Researcher: The target is a DUF7344 domain-containing protein from Halobacteriales, possibly a single domain of it: MTEESGTPDRREGDSENTHVGAGGPQPLIDSVFEVLADWRRREVCQFFVEADAETATVAELAVLVAGCRPTAAPAGRSHGDLVDALAETHLPCLDRAGVVDYDPRSSTVRYRGQPTVEKWLEHVTAVDDRG

The starting design is a 70-residue minibinder: PSAAERAAIHAEIYRLMEQMDELEDQMHDVRARIAAAGGEDPGLLARLRRLERRFRRKARRFIENLEREE

Folding the sequences together gives this model.
């Protein structure tokens, strides 16, 4: 059975999602988990949200991410390694989640935004600001 | 993590999201009541601080569970 309802039952059940057991819609929630699980993906999203920027290159994002956690970058990672990780893993992840449009040919990233990711990113950011 | 551990992490994340949504609604309501009272109701201010501490603890656990999937 797909993530949508397999039966056209009434949508007024007690659960938040009458189509698939307890919990929220599985594909959206899995995308949110996947995006927010890595600090680098969180920083990319935060950059676009805070800077009100619509586009960036992979190289620009690598500079931004490296600057956010210098101790995470210098000892065992080069700028080139971070560029590779963004291009091969993190930007495709954000693209699959609908957060960005990633063009690997031009190394260009366009922000689309995803409201649920942005809501939960805000909650995570609020914890960091207070902590 | 094993498949069973992953399922438990996801379940905990869902539970935390529900709890944080509820706490956010409660904090929104208390903030509105503080504004209506002119900003100086000590009981409402104390309640807001308690809700904020509870929210922060759950948000920290949320991040911890997100990172356990790494």
């Amino acid at each position: 059975m797909t993530e949508e309802s397999g039966t056209p039952d009434r949508r007024e059940g007690d659960s938040e999602n009458t189509h698939v057991g307890a919990g929220g819609p599985q594909p959206l929630i899995d995308s949110v988990f996947e995006v927010l699980a890595d600090w680098r993906r969180r920083e990319v999203c935060q950059f676009f949200v805070e800077a009100d920027a619509e586009t960036a290159t992979v190289a620009e994002l690598a500079v931004l991410v490296a600057g956010c956690r210098p101790t995470a970058a210098p000892a065992g990672r080069s700028h080139g390694d971070l560029v590779d990780a963004l291009a091969e893993t993190h930007l495709p992840c954000l693209d699959r989640a609908g957060v960005v449009d990633y063009d690997p040919r031009s190394s260009t990233v366009r922000y689309r935004g995803q409201p649920t990711v942005e809501k939960w990113l805000e909650h995570v950011t609020a914890v960091d600001d207070r902590g | 993590p094993s498949a069973a551990e992953r399922a438990a992490i996801h379940a905990e994340i869902y539970r935390l999201m529900e709890q944080m949504d509820e706490l956010e609604d409660q904090m929104h309501d208390v903030r509105a009541r503080i504004a209506a009272a002119g900003g100086e109701d000590p009981g409402l201010l104390a309640r807001l601080r308690r809700l904020e501490r509870r929210f922060r603890r759950k948000a920290r656990r949320f991040i911890e569970n997100l990172e356990r999937e790494e």

What is the site like?

Modeller: It is mostly helical. The target offers nonpolar side chains, including I29, F33, A37, W120, V124 and V127, alongside H123 and charged residues such as D30, E34, D38, R42 and K119. Every structure and binding outcome here is a computed prediction, not a measurement.

Researcher: What happens with F62P, in the binder's second helix?

Modeller: The starting design has no reliable placement on the target, so F62 has no contacts to describe. The mutation ranks worse and is dropped. The variant cannot be placed either, but proline lacks a backbone amide hydrogen and probably disturbs the helix.

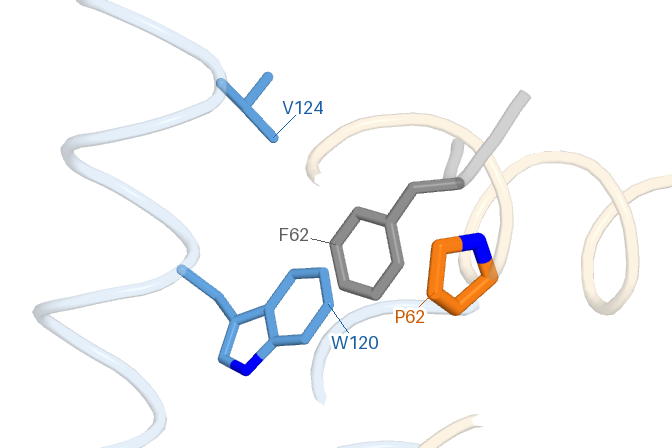
F62P near target W120 and V124, with the old side chain gray, the new one orange and target residues blue. These views use one predicted model apiece and draw its polar contacts as dashes; some don't hold up in repeat predictions, and the text doesn't count them.

Researcher: And E18D, in the first helix?

Modeller: The contacts of E18 are likewise unknown. Shortening the acidic side chain leaves the ranking about the same and the placement unresolved, so glutamate stays.

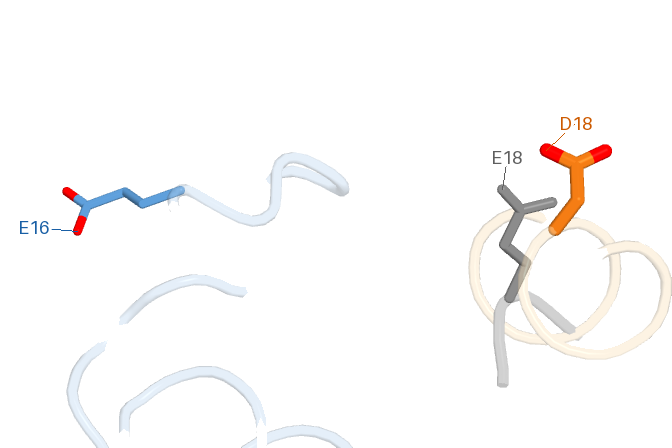
E18D, shown with target E16.

Researcher: What about R60M, in the second helix?

Modeller: R60 has no assignable partner in the starting design. The calculation is indifferent to trading its charge for a nonpolar chain. No dependable pose emerges, and arginine remains.

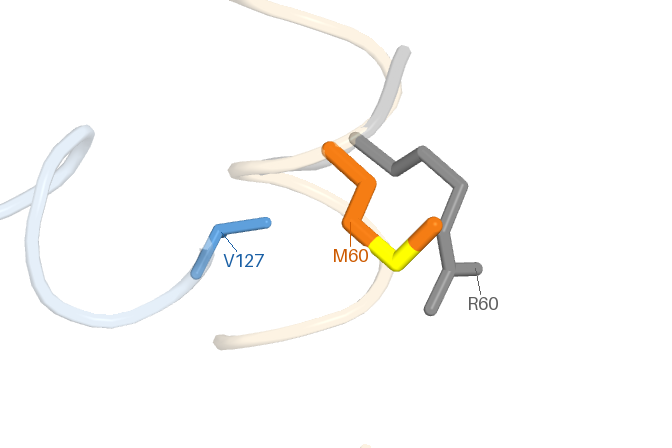
R60M, shown with target V127.

Researcher: How does I63L, in the same helix, fare?

Modeller: I63 has no defined contacts either. This design is predicted to bind far better and becomes the running best. The binder now has a definite pose, with L63 against target V124. Leucine is the same size as isoleucine but branches farther from the backbone, which may suit both the helix and the fit against valine.

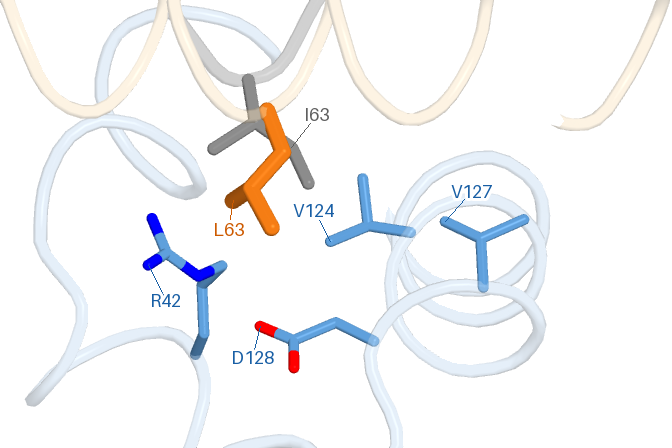
I63L with target R42, V124, V127 and D128.

Researcher: With L63 carried forward, what does M17F do?

Modeller: M17, in the first helix, lies against target F33 and W120. Phenylalanine brings a large predicted loss and is discarded. The pose becomes uncertain, perhaps because a rigid ring cannot fit where methionine bends between two aromatics.

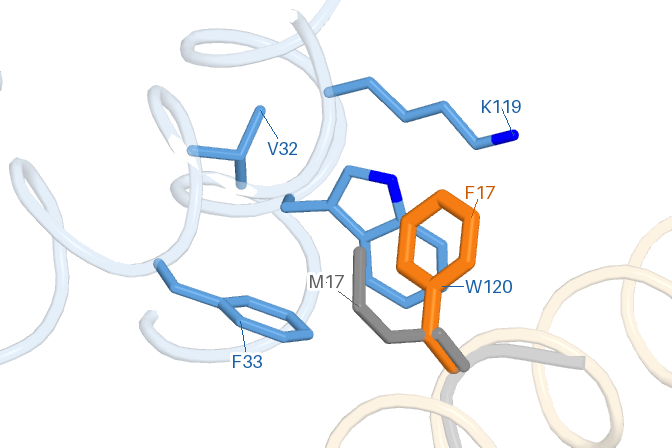
M17F laid onto the earlier design's pose, with target V32, F33, K119 and W120.

Researcher: What about E70N, at the binder's tail?

Modeller: E70 touches target A37 and the like-charged D38, hydrogen-bonds to the W39 backbone and forms a salt bridge with R42. The design ranks about the same, so E70 stays. Asparagine keeps only the A37 contact, while binder L66 loses its own contact with A37. Relief from repulsion may be offset by the lost interactions.

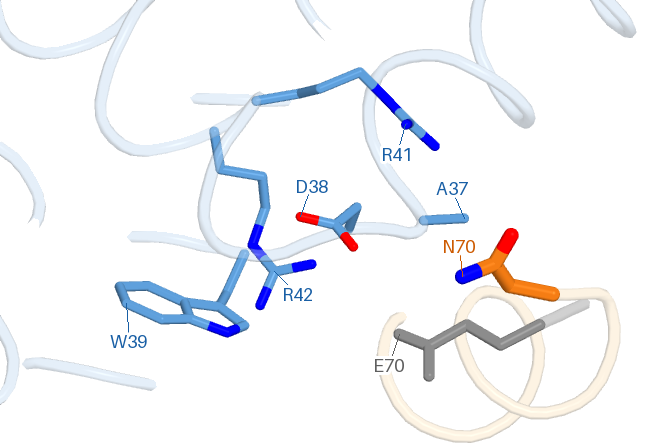
E70N with target A37, D38, W39, R41 and R42.

Researcher: And Y14A, in the first helix?

Modeller: Y14 rests on target I29 and F33. Alanine is strongly disfavored by the calculation and is not kept. The binder loses its clear placement, suggesting that the running best depends on the ring to cover this nonpolar patch.

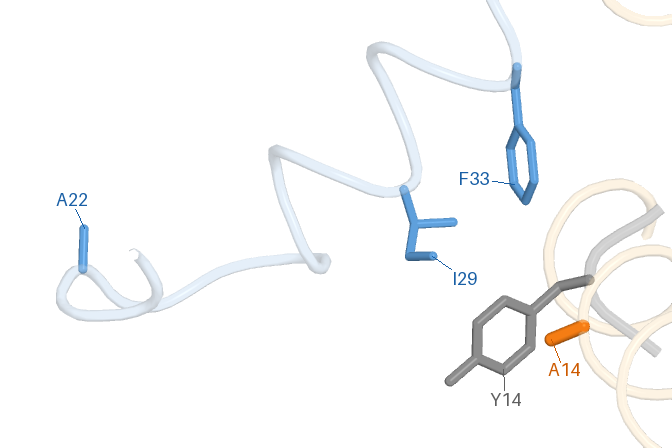
Y14A with target A22, I29 and F33.

Researcher: What does A59I do in the second helix?

Modeller: A59 only grazes target H123 and V127. Isoleucine ranks far worse, so alanine stays. No reliable pose remains; the bulkier, branched side chain may hold the helices away from the target.

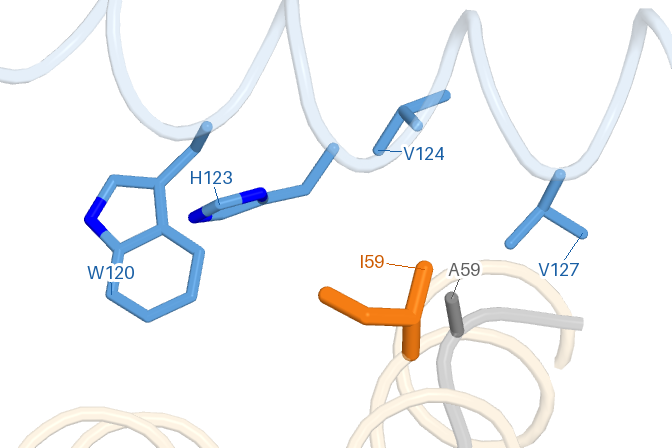
A59I with target W120, H123, V124 and V127.

Researcher: How about M17L?

Modeller: This again replaces the methionine against target F33 and W120. The design is predicted to bind far more weakly and is set aside. Its placement is uncertain, so being nonpolar seems insufficient here. Leucine may lack the necessary reach and flexibility.

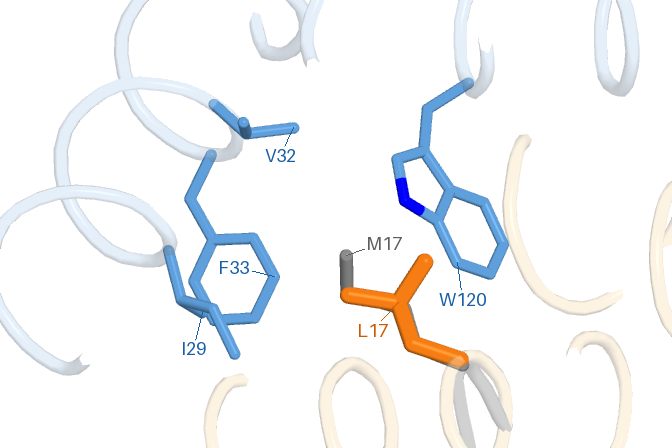
M17L laid onto the earlier design's pose, with target I29, V32, F33 and W120.

Researcher: And M17R?

Modeller: The same two aromatic contacts are involved. The result is a large predicted loss, and M17 is retained. This variant also has no settled pose. Arginine is long and flexible, but burying its charge among aromatics is probably costly.

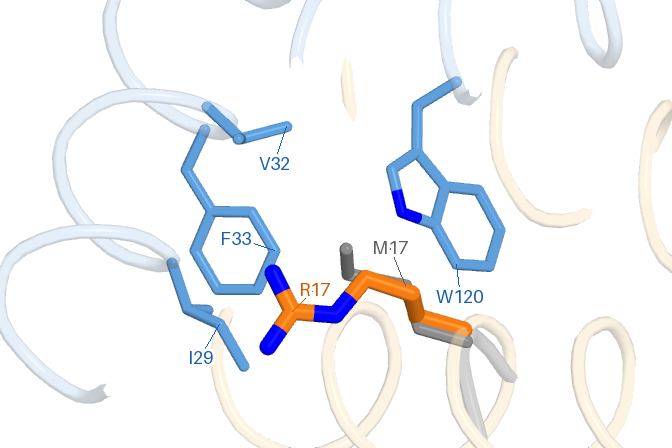
M17R laid onto the earlier design's pose, with target I29, V32, F33 and W120.

Researcher: What happens with I13L, a turn earlier in that helix?

Modeller: I13 touches target F33. Leucine is favored by the calculation and joins the running best. It still touches F33, and binder F62 now reaches that ring too, although binder E24 loses a hydrogen bond to target H123 and E70 leaves target A37. The altered branching may let both helices settle around F33.

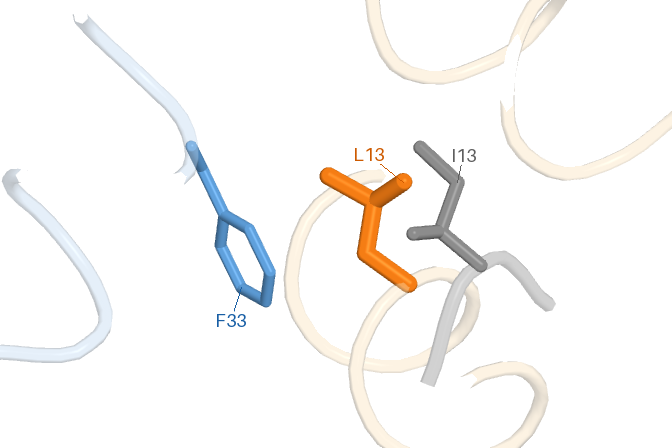
I13L with target F33.

Researcher: And E69L, at the end of the second helix?

Modeller: E69 makes no consistent contact with the target. The mutation gives a predicted gain and is carried forward. L69 lies against target F33 and A37, and binder R6 gains a salt bridge with target E34. Leucine probably extends the nonpolar face, while removing a negative charge near an acidic stretch of the target.

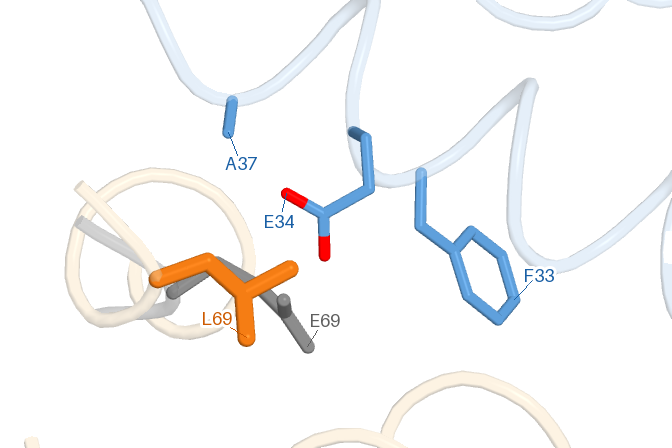
E69L with target F33, E34 and A37.

Researcher: What does L13M do?

Modeller: L13 sits against target F33. Methionine ranks far worse, so leucine stays. M13 still touches F33, while the distant salt bridge between binder E67 and target R42 disappears. The local contacts do not explain so large a drop.

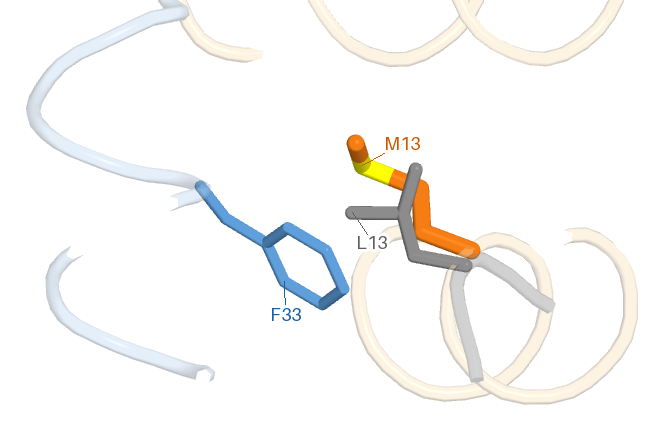
L13M with target F33.

Researcher: How does M20R, in the first helix, fare?

Modeller: M20 covers target W120 and H123. The design is predicted to bind much worse and is dropped. R20 merely brushes H123. Three other binder-to-target contacts vanish: M17 with I29, F55 with H123 and the salt bridge from D21 to K119. Binder A59, L66 and L69 gain contacts with target V127, A37 and E34, respectively. A positive charge in this aromatic patch, near target K119, may shift the whole binder.

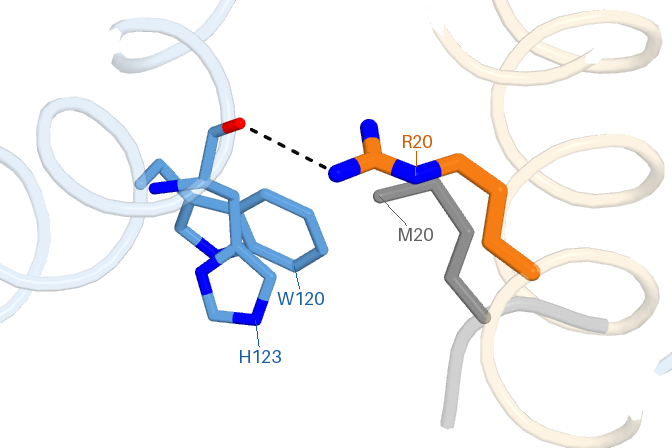
M20R with target W120 and H123.

Researcher: What about E70N on the current running best?

Modeller: Here E70 touches only target D38, placing two negative charges together. Asparagine is predicted to bind more tightly and is kept. N70 touches target A37 and hydrogen-bonds to its backbone, while binder R56 and A59 gain contact with target V127. Unlike before, glutamate has no salt bridge to give up, which may be why removing the repulsion now pays.

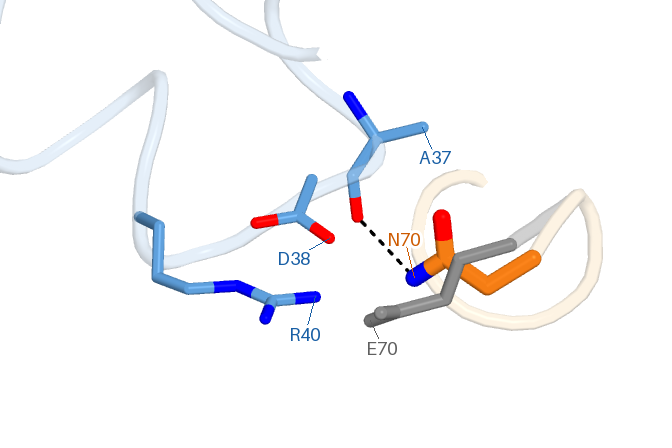
E70N with target A37, D38 and R40.

Researcher: And Y14A in this background?

Modeller: Y14 now hydrogen-bonds to target D30 as well as resting on I29 and F33. The ranking hardly moves, and tyrosine stays. A14 keeps the F33 contact and binder H10 reaches target E34, but R56 and A59 leave target V127, and L63 leaves target D128. Together, I13L/E69L/N70-containing packing may make the ring less essential than before; no variant isolates which mutation matters.

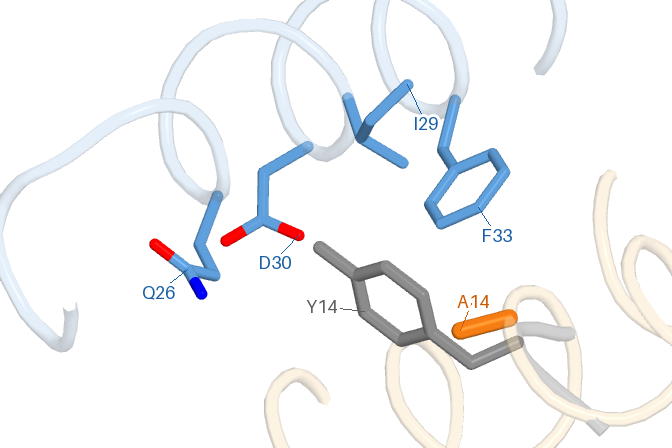
Y14A with target Q26, I29, D30 and F33.

Researcher: What does A59T do?

Modeller: A59 now sits against target V127. There is no clear predicted gain or loss, so alanine remains. T59 touches target H123, V124 and V127, and binder E24 hydrogen-bonds to H123, so added contacts need not improve a design. Threonine may fit because it is smaller than isoleucine, though the backgrounds also differ.

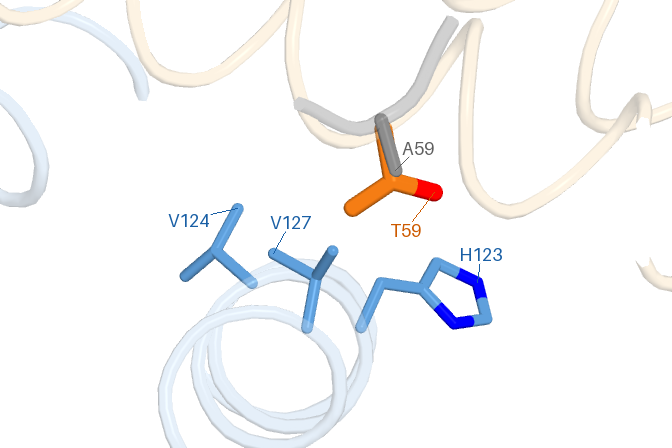
A59T with target H123, V124 and V127.

Researcher: Which design is best overall?

Modeller: The one carrying I13L/I63L/E69L/E70N ranks far better than the start and has a confidently predicted interface. Its sequence is: PSAAERAAIHAELYRLMEQMDELEDQMHDVRARIAAAGGEDPGLLARLRRLERRFRRKARRFLENLERLN

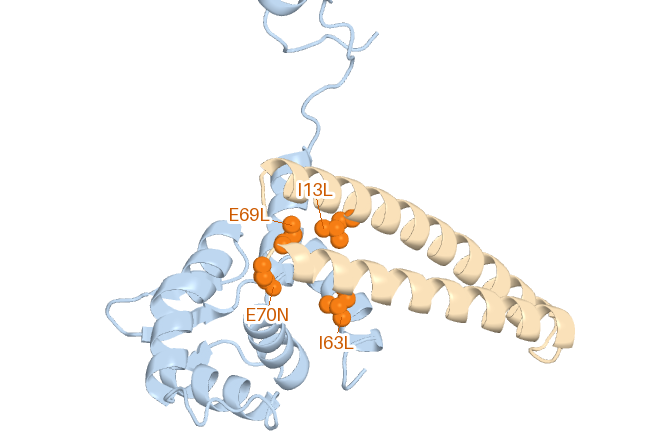
The whole final complex, with the target pale blue, the binder pale orange and side chains that differ from the start as orange spheres.

Researcher: What does this target want from a binder?

Modeller: The predictions favor a closely fitted nonpolar face across two helices. Binder L13, Y14, M17, F62, L66 and L69 surround target F33. Binder M17, M20 and F62 cover target W120, while L63 meets V124 and a small residue at binder position 59 meets V127. Shape matters: leucine is preferred to isoleucine at 13 and 63, and methionine to every alternative tried at 17. Leucine also outranks glutamate at 69.

Around that core, the modelled salt bridges join binder R6 to target E34, binder D21 and E24 to target K119, and binder E67 to target R42. Neutral asparagine is favored at 70 when glutamate there would face target D38 without a compensating partner.

The predictions disfavor arginine at binder positions 17 and 20, methionine at 13, isoleucine at 59 and proline at 62. Removing the ring at 14 is tolerated only in the background with the other favored mutations in place.